# Two Helices on a Fibronectin Domain: A Usherin Case Study

## The two sequences

Target, a fibronectin type-III domain of human usherin: EIYPPYNITVIGPYSIFVAWIPPGILIPEIPVEYNVLLNDGSVTPLAFSVGHHQSTLLENLTPFTQYEIRIQACQNGSCGVSSRMFVKTPEA

Binder, the 80-residue starting design: NNDSKASKQKFLNYADKKFNELYKLLKAGKKSKKEMLKVLKKEAKELRKEAKKYGSRVITKLAEEMIKTLKQMIDRFFSQ

Folding the sequences together gives this model.
């Protein structure tokens, strides 16, 4: 089970801070790889690789834009994805 | 000006290390919620001190957001 991000905070028109908690079902001795899946309504969502970290600062975003954010957690190529969370950047 | 980008990443790496230390203690199951909140209070002080080294409003805000996230992790762990 993968929780949605615990913290999505707009830092400015161009950046969003995202933080999450490790899923409860991680296999303890296998490294986890996280991706932040970011969608602004275009055909292909962006995947931002964050390795084993529990947070990231998404930068170079478009002002006044609604983003869908999901966290993907993968171990040995087996992945789960969080529910969708929405946030909107302010005007510049 | 690239110091700001590199500085943000350096701070987030430090914060991730603190996150993992707290998470390990939480998962070990040997501390009460009160004891875990005491550990968090200590780590929050360290995060704020580290953030101050950068003289950056953004990095200070990142520290506060990380502290909030850590508190939420503890609260959820013990609310079940």
């Amino acid at each position: 089970e993968i929780y949605p991000p615990y913290n999505i905070t707009v830092i400015g028109p161009y950046s969003i801070f995202v933080a999450w908690i490790p899923p409860g079902i991680l296999i303890p001795e296998i490294p986890v790889e996280y991706n932040v899946l970011l969608n602004d309504g275009s055909v292909t969502p962006l995947a931002f690789s964050v390795g084993h970290h529990q947070s990231t600062l998404l930068e170079n975003l478009t002002p006044f834009t609604q983003y869908e954010i999901r966290i993907q957690a993968c171990q040995n190529g087996s992945c789960g994805v969080s529910s969708r969370m929405f946030v909107k950047t302010p005007e510049a | 000006n690239n110091d700001s980008k590199a500085s943000k990443q350096k701070f987030l790496n430090y914060a991730d290390k603190k996150f993992n230390e707290l998470y390990k203690l939480l998962k070990a199951g040997k501390k009460s919620k009160k004891e875990m909140l005491k550990v968090l209070k200590k780590e929050a002080k360290e995060l704020r001190k580290e953030a101050k080294k950068y003289g950056s409003r953004v990095i200070t805000k990142l520290a506060e957001e990380m502290i909030k996230t850590l508190k939420q992790m503890i609260d959820r762990f013990f609310s079940q």

Usherin is best known for its link to Usher syndrome, an inherited loss of hearing and sight. All structures and binding outcomes here are computed, and none has been measured.

## The site

The target offers a strand surface with loops at one end. The strands carry N7, T9, I11, F17, A19, W20, S55, L57 and E59; the loops add I2, P4, P5, I21, P22, G24, H53 and Q54. It is a mixed surface: greasy patches around F17 and I21, prolines at the edge, and polar groups at N7, H53 and E59.

The binder meets it with helix 1 and helix 3. On helix 1 of the starting design, K8 pairs with the target's E59 and lies against L57, D16 hydrogen-bonds to H53 and to the backbone of Q54, and F19 and Y23 cover P22. On helix 3, V58, K61 and L62 sit on I11, E65 bonds to N7 and T9, T69 bonds to N7, M73 covers I21, and R76 bonds to Y6.

Each trial applies its swaps to the parent sequence, the best design so far. Swaps are carried forward only when the result is predicted to bind better.

## The H53–Q54 loop and the proline edge

Trial 1 combines D16->K and F19->M on helix 1 with K61->V and M66->R on helix 3. The result is expected to be a much weaker binder, and the parent sequence stays. D16 held the target's H53 and Q54, F19 covered P22 and Q54, K61 touched I11, and M66 only grazed F17 and S55. The prediction settles on no reliable placement for the variant, so its new contacts cannot be read. Reversing the charge at 16 probably costs the link to H53.

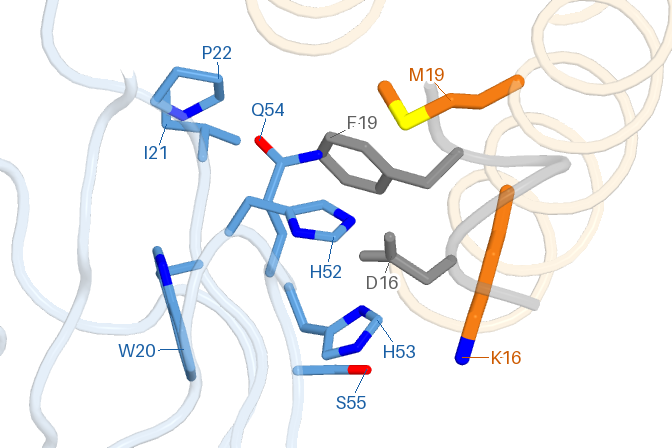
Close-up of F19->M and D16->K near the target's H53, Q54 and P22; old side chains are gray, new ones orange, and target residues blue. Each close-up shows one of several predicted models, with close polar atoms joined by dashes; the text counts only contacts that most of the models share.

Trial 2 makes two swaps on helix 3, K61->L and R76->Y. This design is expected to be a stronger binder, and both swaps join the parent sequence. L61 gives up the contact with the target's I11 and finds no steady replacement. At the far end of the helix, R76 leaves Y6, and Y76 settles against P4 and P5 instead. Aromatic rings pair well with prolines, which may explain the gain, though the two swaps are not separated.

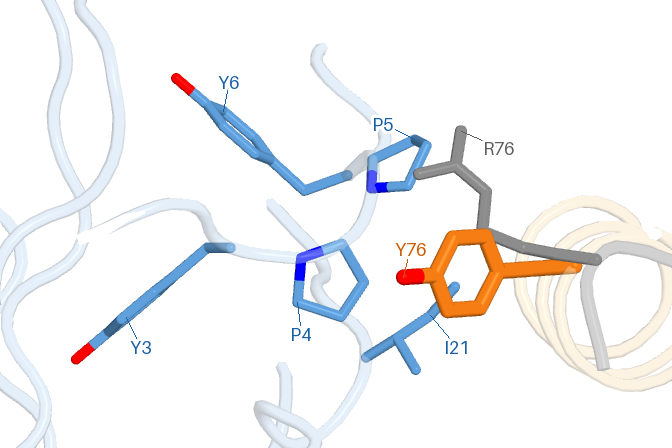
Close-up of R76->Y beside the target's P4, P5 and Y6.

Trial 3 returns position 61 to lysine, L61->K, and adds L62->F. It is expected to be a much weaker binder, so the parent sequence is kept. K61 now brushes T9, V10 and I11 of the target. F62 keeps L62's contacts with F17 and L57 and adds I11. On contacts alone the variant looks no poorer, so they do not account for so large a drop.

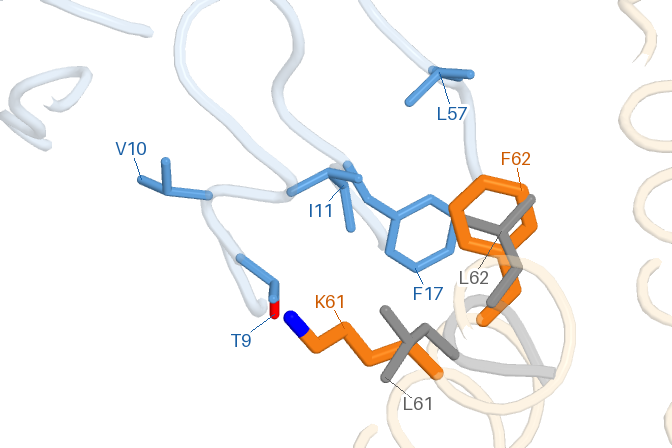
Close-up of L62->F and L61->K near the target's I11, F17 and L57.

Trial 4 goes back to helix 1 with D16->E and F19->N. The pair is expected to be a much weaker binder and is dropped. E16 keeps the negative charge that faced H53, while N19 replaces an aromatic ring that lay on the target's P22 and Q54. No dependable arrangement emerges for either new side chain. The small polar group at 19 is the likelier burden, but the trial does not isolate it.

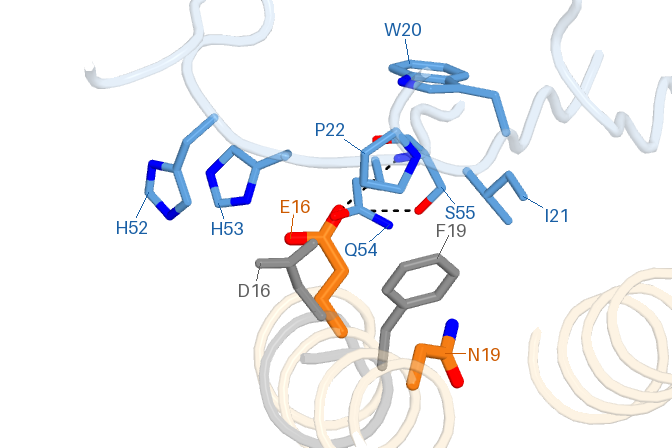
Close-up of D16->E and F19->N near the target's H53, Q54 and P22.

Trial 5 joins F19->L on helix 1 to M73->Y and Y76->L on helix 3. It is expected to be a much weaker binder, and the parent sequence stands. L19 still touches Q54 but not P22. Y73 keeps the target's I21 and gains Y6, a hydrogen bond to Q54 and another to the backbone of W20. L76 leaves P4 and P5 for Y6 and I21. Losing the aromatic ring on the prolines may outweigh those gains.

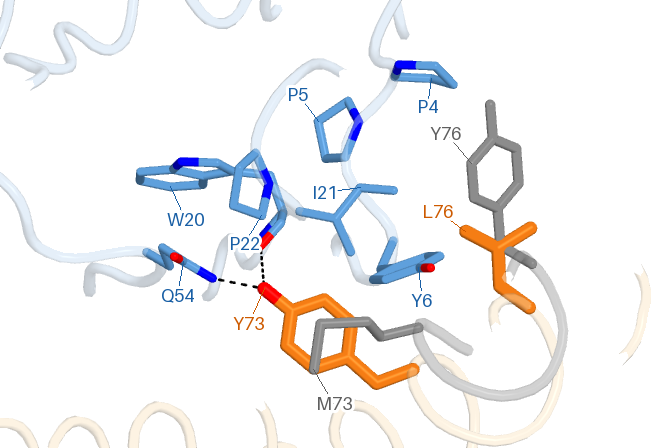
Close-up of M73->Y and Y76->L near the target's P4, P5, I21 and Q54.

## Helix 3 along I11, N7 and A19

Trial 6 stays on helix 3 with V58->T, T69->A and Q72->M. The outcome is a much weaker predicted binder, and none of the swaps is kept. T58 loses V58's hold on the target's I11. A69 loses the hydrogen bond to N7 and only skims N7 and A19. M72 gains contact with Y6 and N7, and Y76 reaches I21. Alanine's side chain cannot hydrogen-bond, a probable part of the cost.

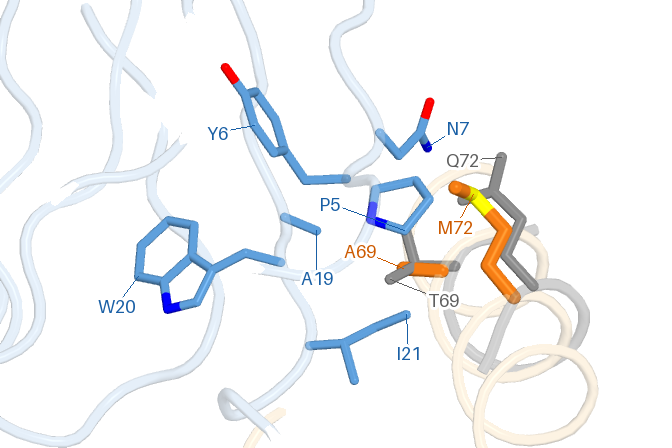
Close-up of T69->A and Q72->M near the target's N7, A19 and Y6.

Trial 7 sets D16->E and F19->V on helix 1 beside V58->F and Y76->W on helix 3. Together they are expected to give a much weaker binder, and the parent sequence remains. The old residues served four places on the target: H53 and Q54, P22, I11, and the P4–P5 edge. The variant's placement is too uncertain to show what replaces them, and no single swap can be blamed.

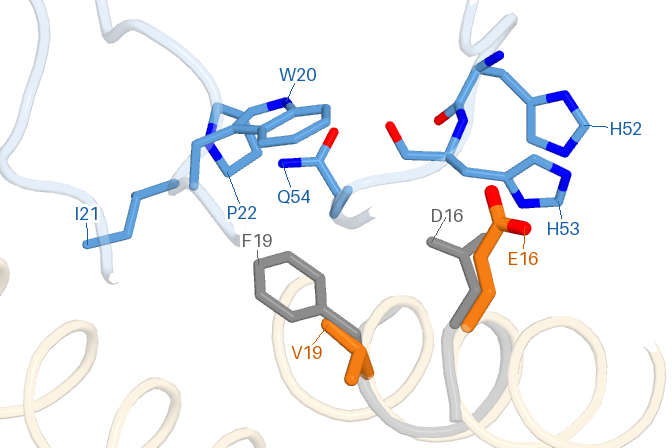
D16->E and F19->V laid onto the earlier design's pose, near the target's H53, Q54 and P22.

Trial 8 tries F19->D and Y23->W on helix 1 with T69->W on helix 3. It is expected to be a much weaker binder and is set aside. F19 and Y23 both covered the target's P22, while T69 bonded to N7 and rested on A19. The new contacts are unresolved. A charged aspartate is a poor stand-in for a ring on P22, which is one plausible cause among three swaps.

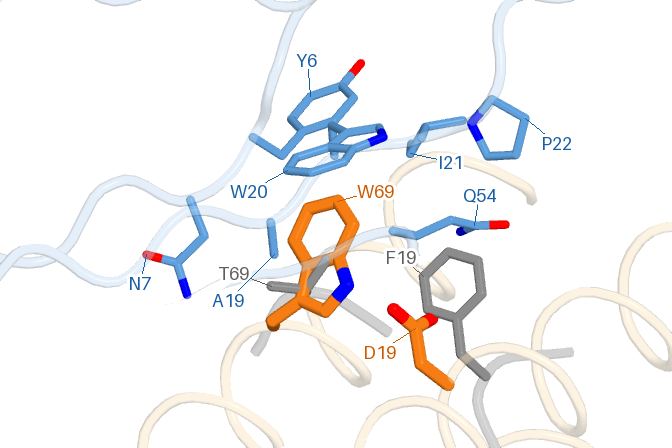
Close-up of T69->W and F19->D near the target's N7, A19, P22 and Q54.

Trial 9 pairs F19->Y on helix 1 with L62->H and K68->E on helix 3. Again the design is expected to be a much weaker binder, leaving the parent sequence unchanged. F19->Y keeps an aromatic ring, and K68 had only slight contact with the target's N7. L62, however, sat on F17 and L57, where histidine is more polar. That swap is the likeliest weak point, although the variant's position is unresolved.

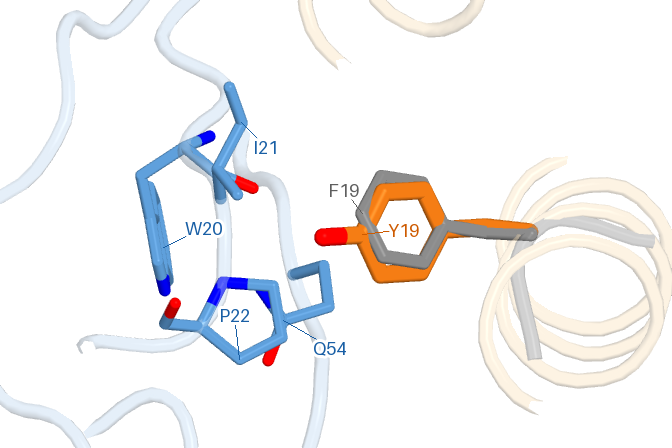
F19->Y laid onto the earlier design's pose, near the target's P22 and Q54.

## The E59 corner and the F17 strand

Trial 10 combines K8->D on helix 1 with L62->A and K68->R on helix 3. The set is expected to be a much weaker binder and is not carried forward. D8 still lies on the target's L57 but brings a negative charge close to E59, also negative. A62 keeps F17 and loses L57. R68 gains a hydrogen bond to N7, as does Q72, V58 reaches L57, and E65's backbone loses its bond to N7. Repulsion at E59 probably matters most.

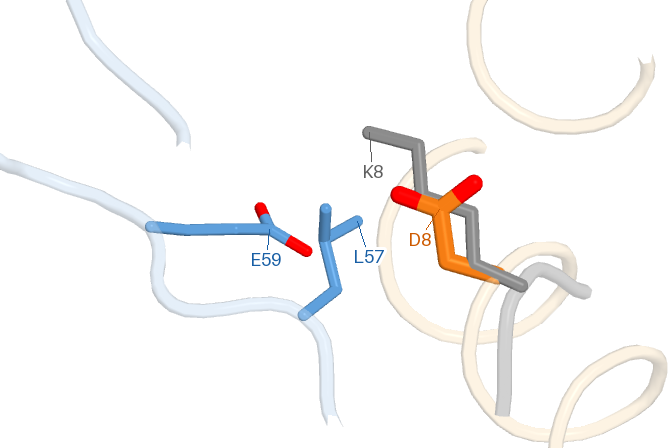
Close-up of K8->D beside the target's L57 and E59.

Trial 11 places K8->I, D16->E and F19->E on helix 1 and Q72->V on helix 3. It is expected to be a much weaker binder, and the parent sequence holds. K8 was the partner of the target's E59, F19 covered P22 and Q54, and Q72 only brushed N7 and I21. The variant has no trustworthy placement. Uncharged isoleucine cannot form the salt bridge to E59, a likely loss whatever the other swaps do.

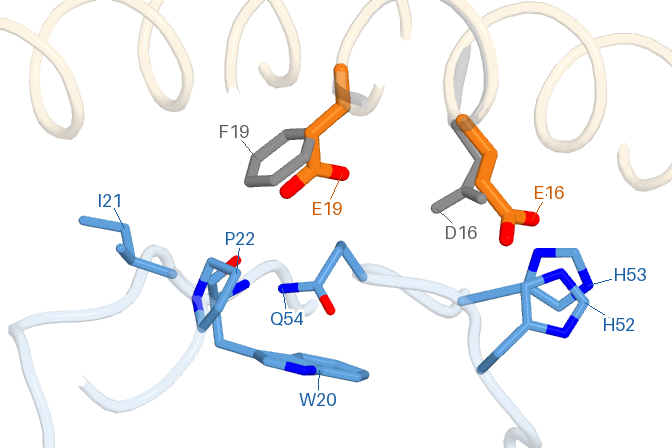
F19->E and D16->E laid onto the earlier design's pose, near the target's H53, Q54 and P22.

Trial 12 brings together D16->E and F19->M on helix 1, and L62->I and E65->T on helix 3. The combination is expected to be a stronger binder, and all four swaps enter the parent sequence. E16 keeps H53 but not the bond to Q54's backbone; M19 keeps Q54 but not P22; I62 keeps F17 but not L57. T65 gives up the target's N7 while still bonding to T9 and lying on F17. Nearby, R57 bonds to the backbone of I11, T69 adds W20, and Q72 bonds to N7. These new neighboring contacts may repay the losses, but no one swap earns the credit.

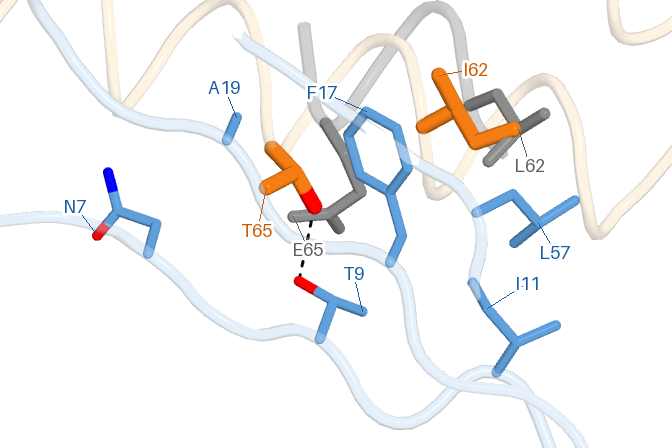
Close-up of E65->T and L62->I near the target's N7, T9 and F17.

## The I21 end and the N7 rung

Trial 13 makes three swaps on helix 3: K68->R, M73->P and Y76->I. It is expected to be a weaker binder, by a smaller margin than many others, and the parent sequence stays. R68 exchanges packing on the target's N7 for a hydrogen bond to T9, and P73 stays on I21. Y76 had covered P4, P5 and I21, whereas I76 only grazes I21. Losing the ring from the prolines is a reasonable explanation, as in trial 5.

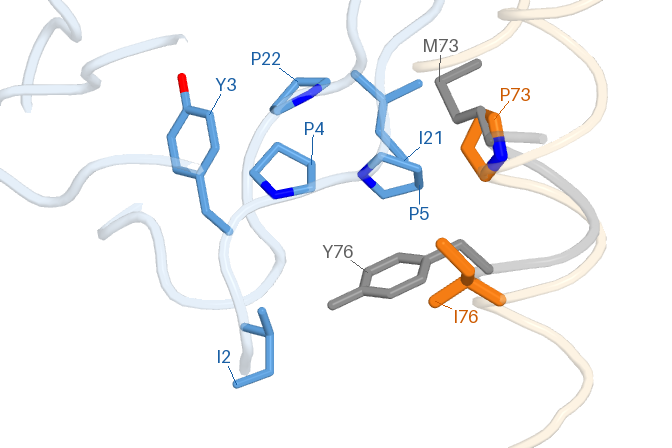
Close-up of Y76->I and M73->P near the target's P4, P5 and I21.

Trial 14 exchanges M19->I on helix 1 and I62->Y and T69->I on helix 3. The prediction is a much weaker binder, so nothing is kept. I19 moves from the target's Q54 to I21, and Y62 stays on F17. I69 spreads over Y6, N7, A19 and W20 but loses the hydrogen bond to N7. Elsewhere, E16 and N20 engage Q54 and M66 meets A19, while K8 loses L57 and E59, and V58 loses I11. The lost salt bridge and hydrogen bond probably outweigh the added greasy contact.

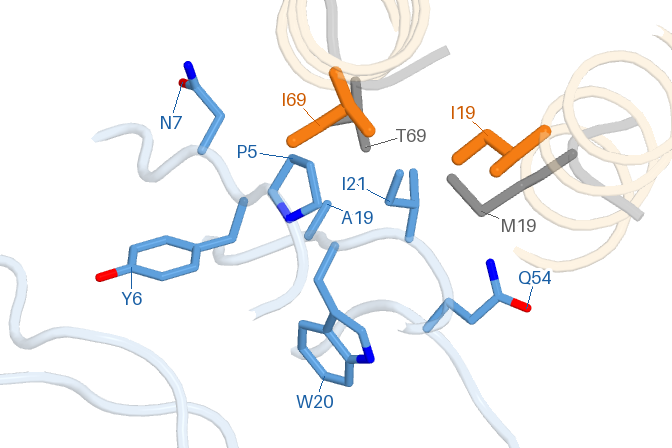
Close-up of T69->I and M19->I near the target's N7, A19, W20 and Q54.

Trial 15 applies E16->T and M19->S to helix 1 and T65->R to helix 3. This is expected to be a much weaker binder, and the parent sequence is retained. E16 bonded to the target's H53, M19 lay on Q54, and T65 bonded to T9 beside F17. The variant's contacts cannot be resolved. Serine at 19 is short and polar where methionine gave greasy reach, a possible contributor.

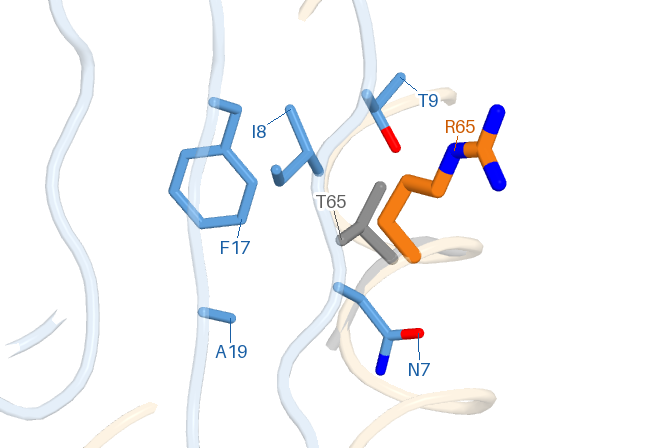
T65->R laid onto the earlier design's pose, near the target's T9, F17 and N7.

Trial 16 takes K10->A on helix 1 with L70->M and Q72->N on helix 3. It is expected to be a stronger binder, and the three swaps become part of the parent sequence. Positions 10 and 70 have no steady contact with the target before or after. At 72, glutamine's hydrogen bond to N7 gives way to asparagine lying on P5. The shorter side chain may suit that spot, but the contacts do not show which swap brings the gain.

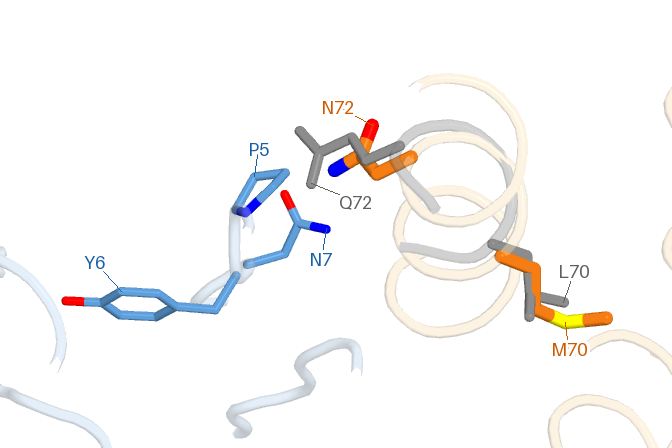
Close-up of Q72->N and L70->M near the target's P5, Y6 and N7.

## Between P22 and F17

Trial 17 puts Y23->Q on helix 1 and I62->H, T65->I and K68->D on helix 3. The design is expected to be a much weaker binder and is discarded. Y23 covered the target's P22, I62 sat on F17, T65 packed around N7, T9 and F17 with a bond to T9, and K68 lay on N7. What replaces them is unclear. Polar histidine facing F17 is a likely fault, in line with trial 9.

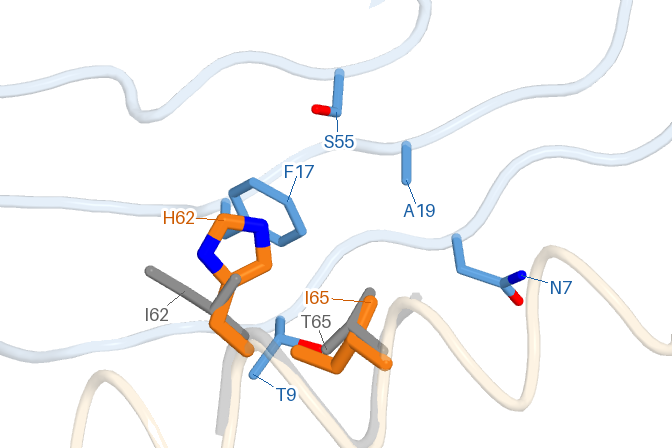
T65->I and I62->H laid onto the earlier design's pose, near the target's T9 and F17.

Trial 18 tests M19->Q on helix 1 with M66->V on helix 3. It is expected to be a weaker binder, though not drastically so, and the parent sequence is unchanged. Q19 swaps its packing on the target's Q54 for a hydrogen bond to the backbone of W20. V66 remains on F17 with a smaller side chain. The new bond may not repay the greasy contact lost at 19, but the swaps are not separated.

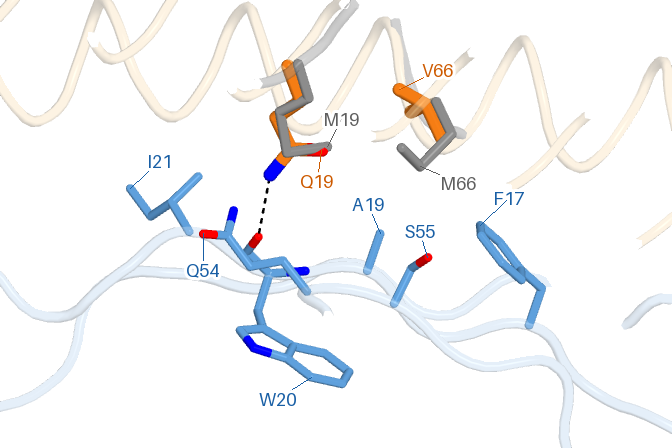
Close-up of M66->V and M19->Q near the target's F17, W20 and Q54.

## The complete interface

The best design overall is the one from trial 16, expected to be a much stronger binder than the starting design: NNDSKASKQAFLNYAEKKMNELYKLLKAGKKSKKEMLKVLKKEAKELRKEAKKYGSRVITLIAETMIKTMKNMIDYFFSQ

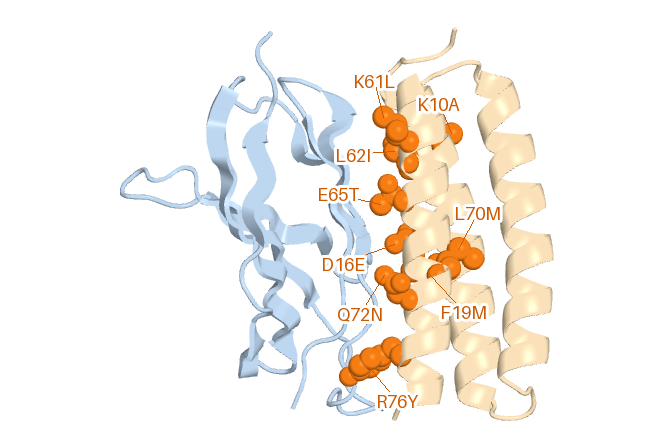
The whole final complex, with the target pale blue, the binder pale orange, and side chains that differ from the start shown as orange spheres.

## What this target wants from a binder

On helix 1, the predictions favor a positive charge at 8 to pair with the target's E59; neither aspartate nor isoleucine there appears in an improved design. They favor a negative charge at 16, facing H53. Glutamate succeeds only in trial 12, after failing beside other swaps, so its companions matter. At 19, methionine is the favored choice, though it too failed in trial 1; polar or charged replacements all accompany weaker predictions. Y23 is best left over P22.

On helix 3, the predictions favor greasy side chains at 58, 61 and 62, facing I11, T9 and F17, and they speak against histidine at 62. Threonine suits 65, beside T9 and F17, and 69, where it bonds to N7 and rests on A19 and W20. Asparagine at 72 lies on P5, methionine at 73 covers I21, and tyrosine at 76 covers the P4–P5 edge, where leucine and isoleucine both lose the prolines.

Most of these swaps were tried in company, so each preference is a lead rather than a rule. The broader lesson is that a new contact does not guarantee a better prediction: several variants gain hydrogen bonds or greasy contacts and are still expected to bind less well.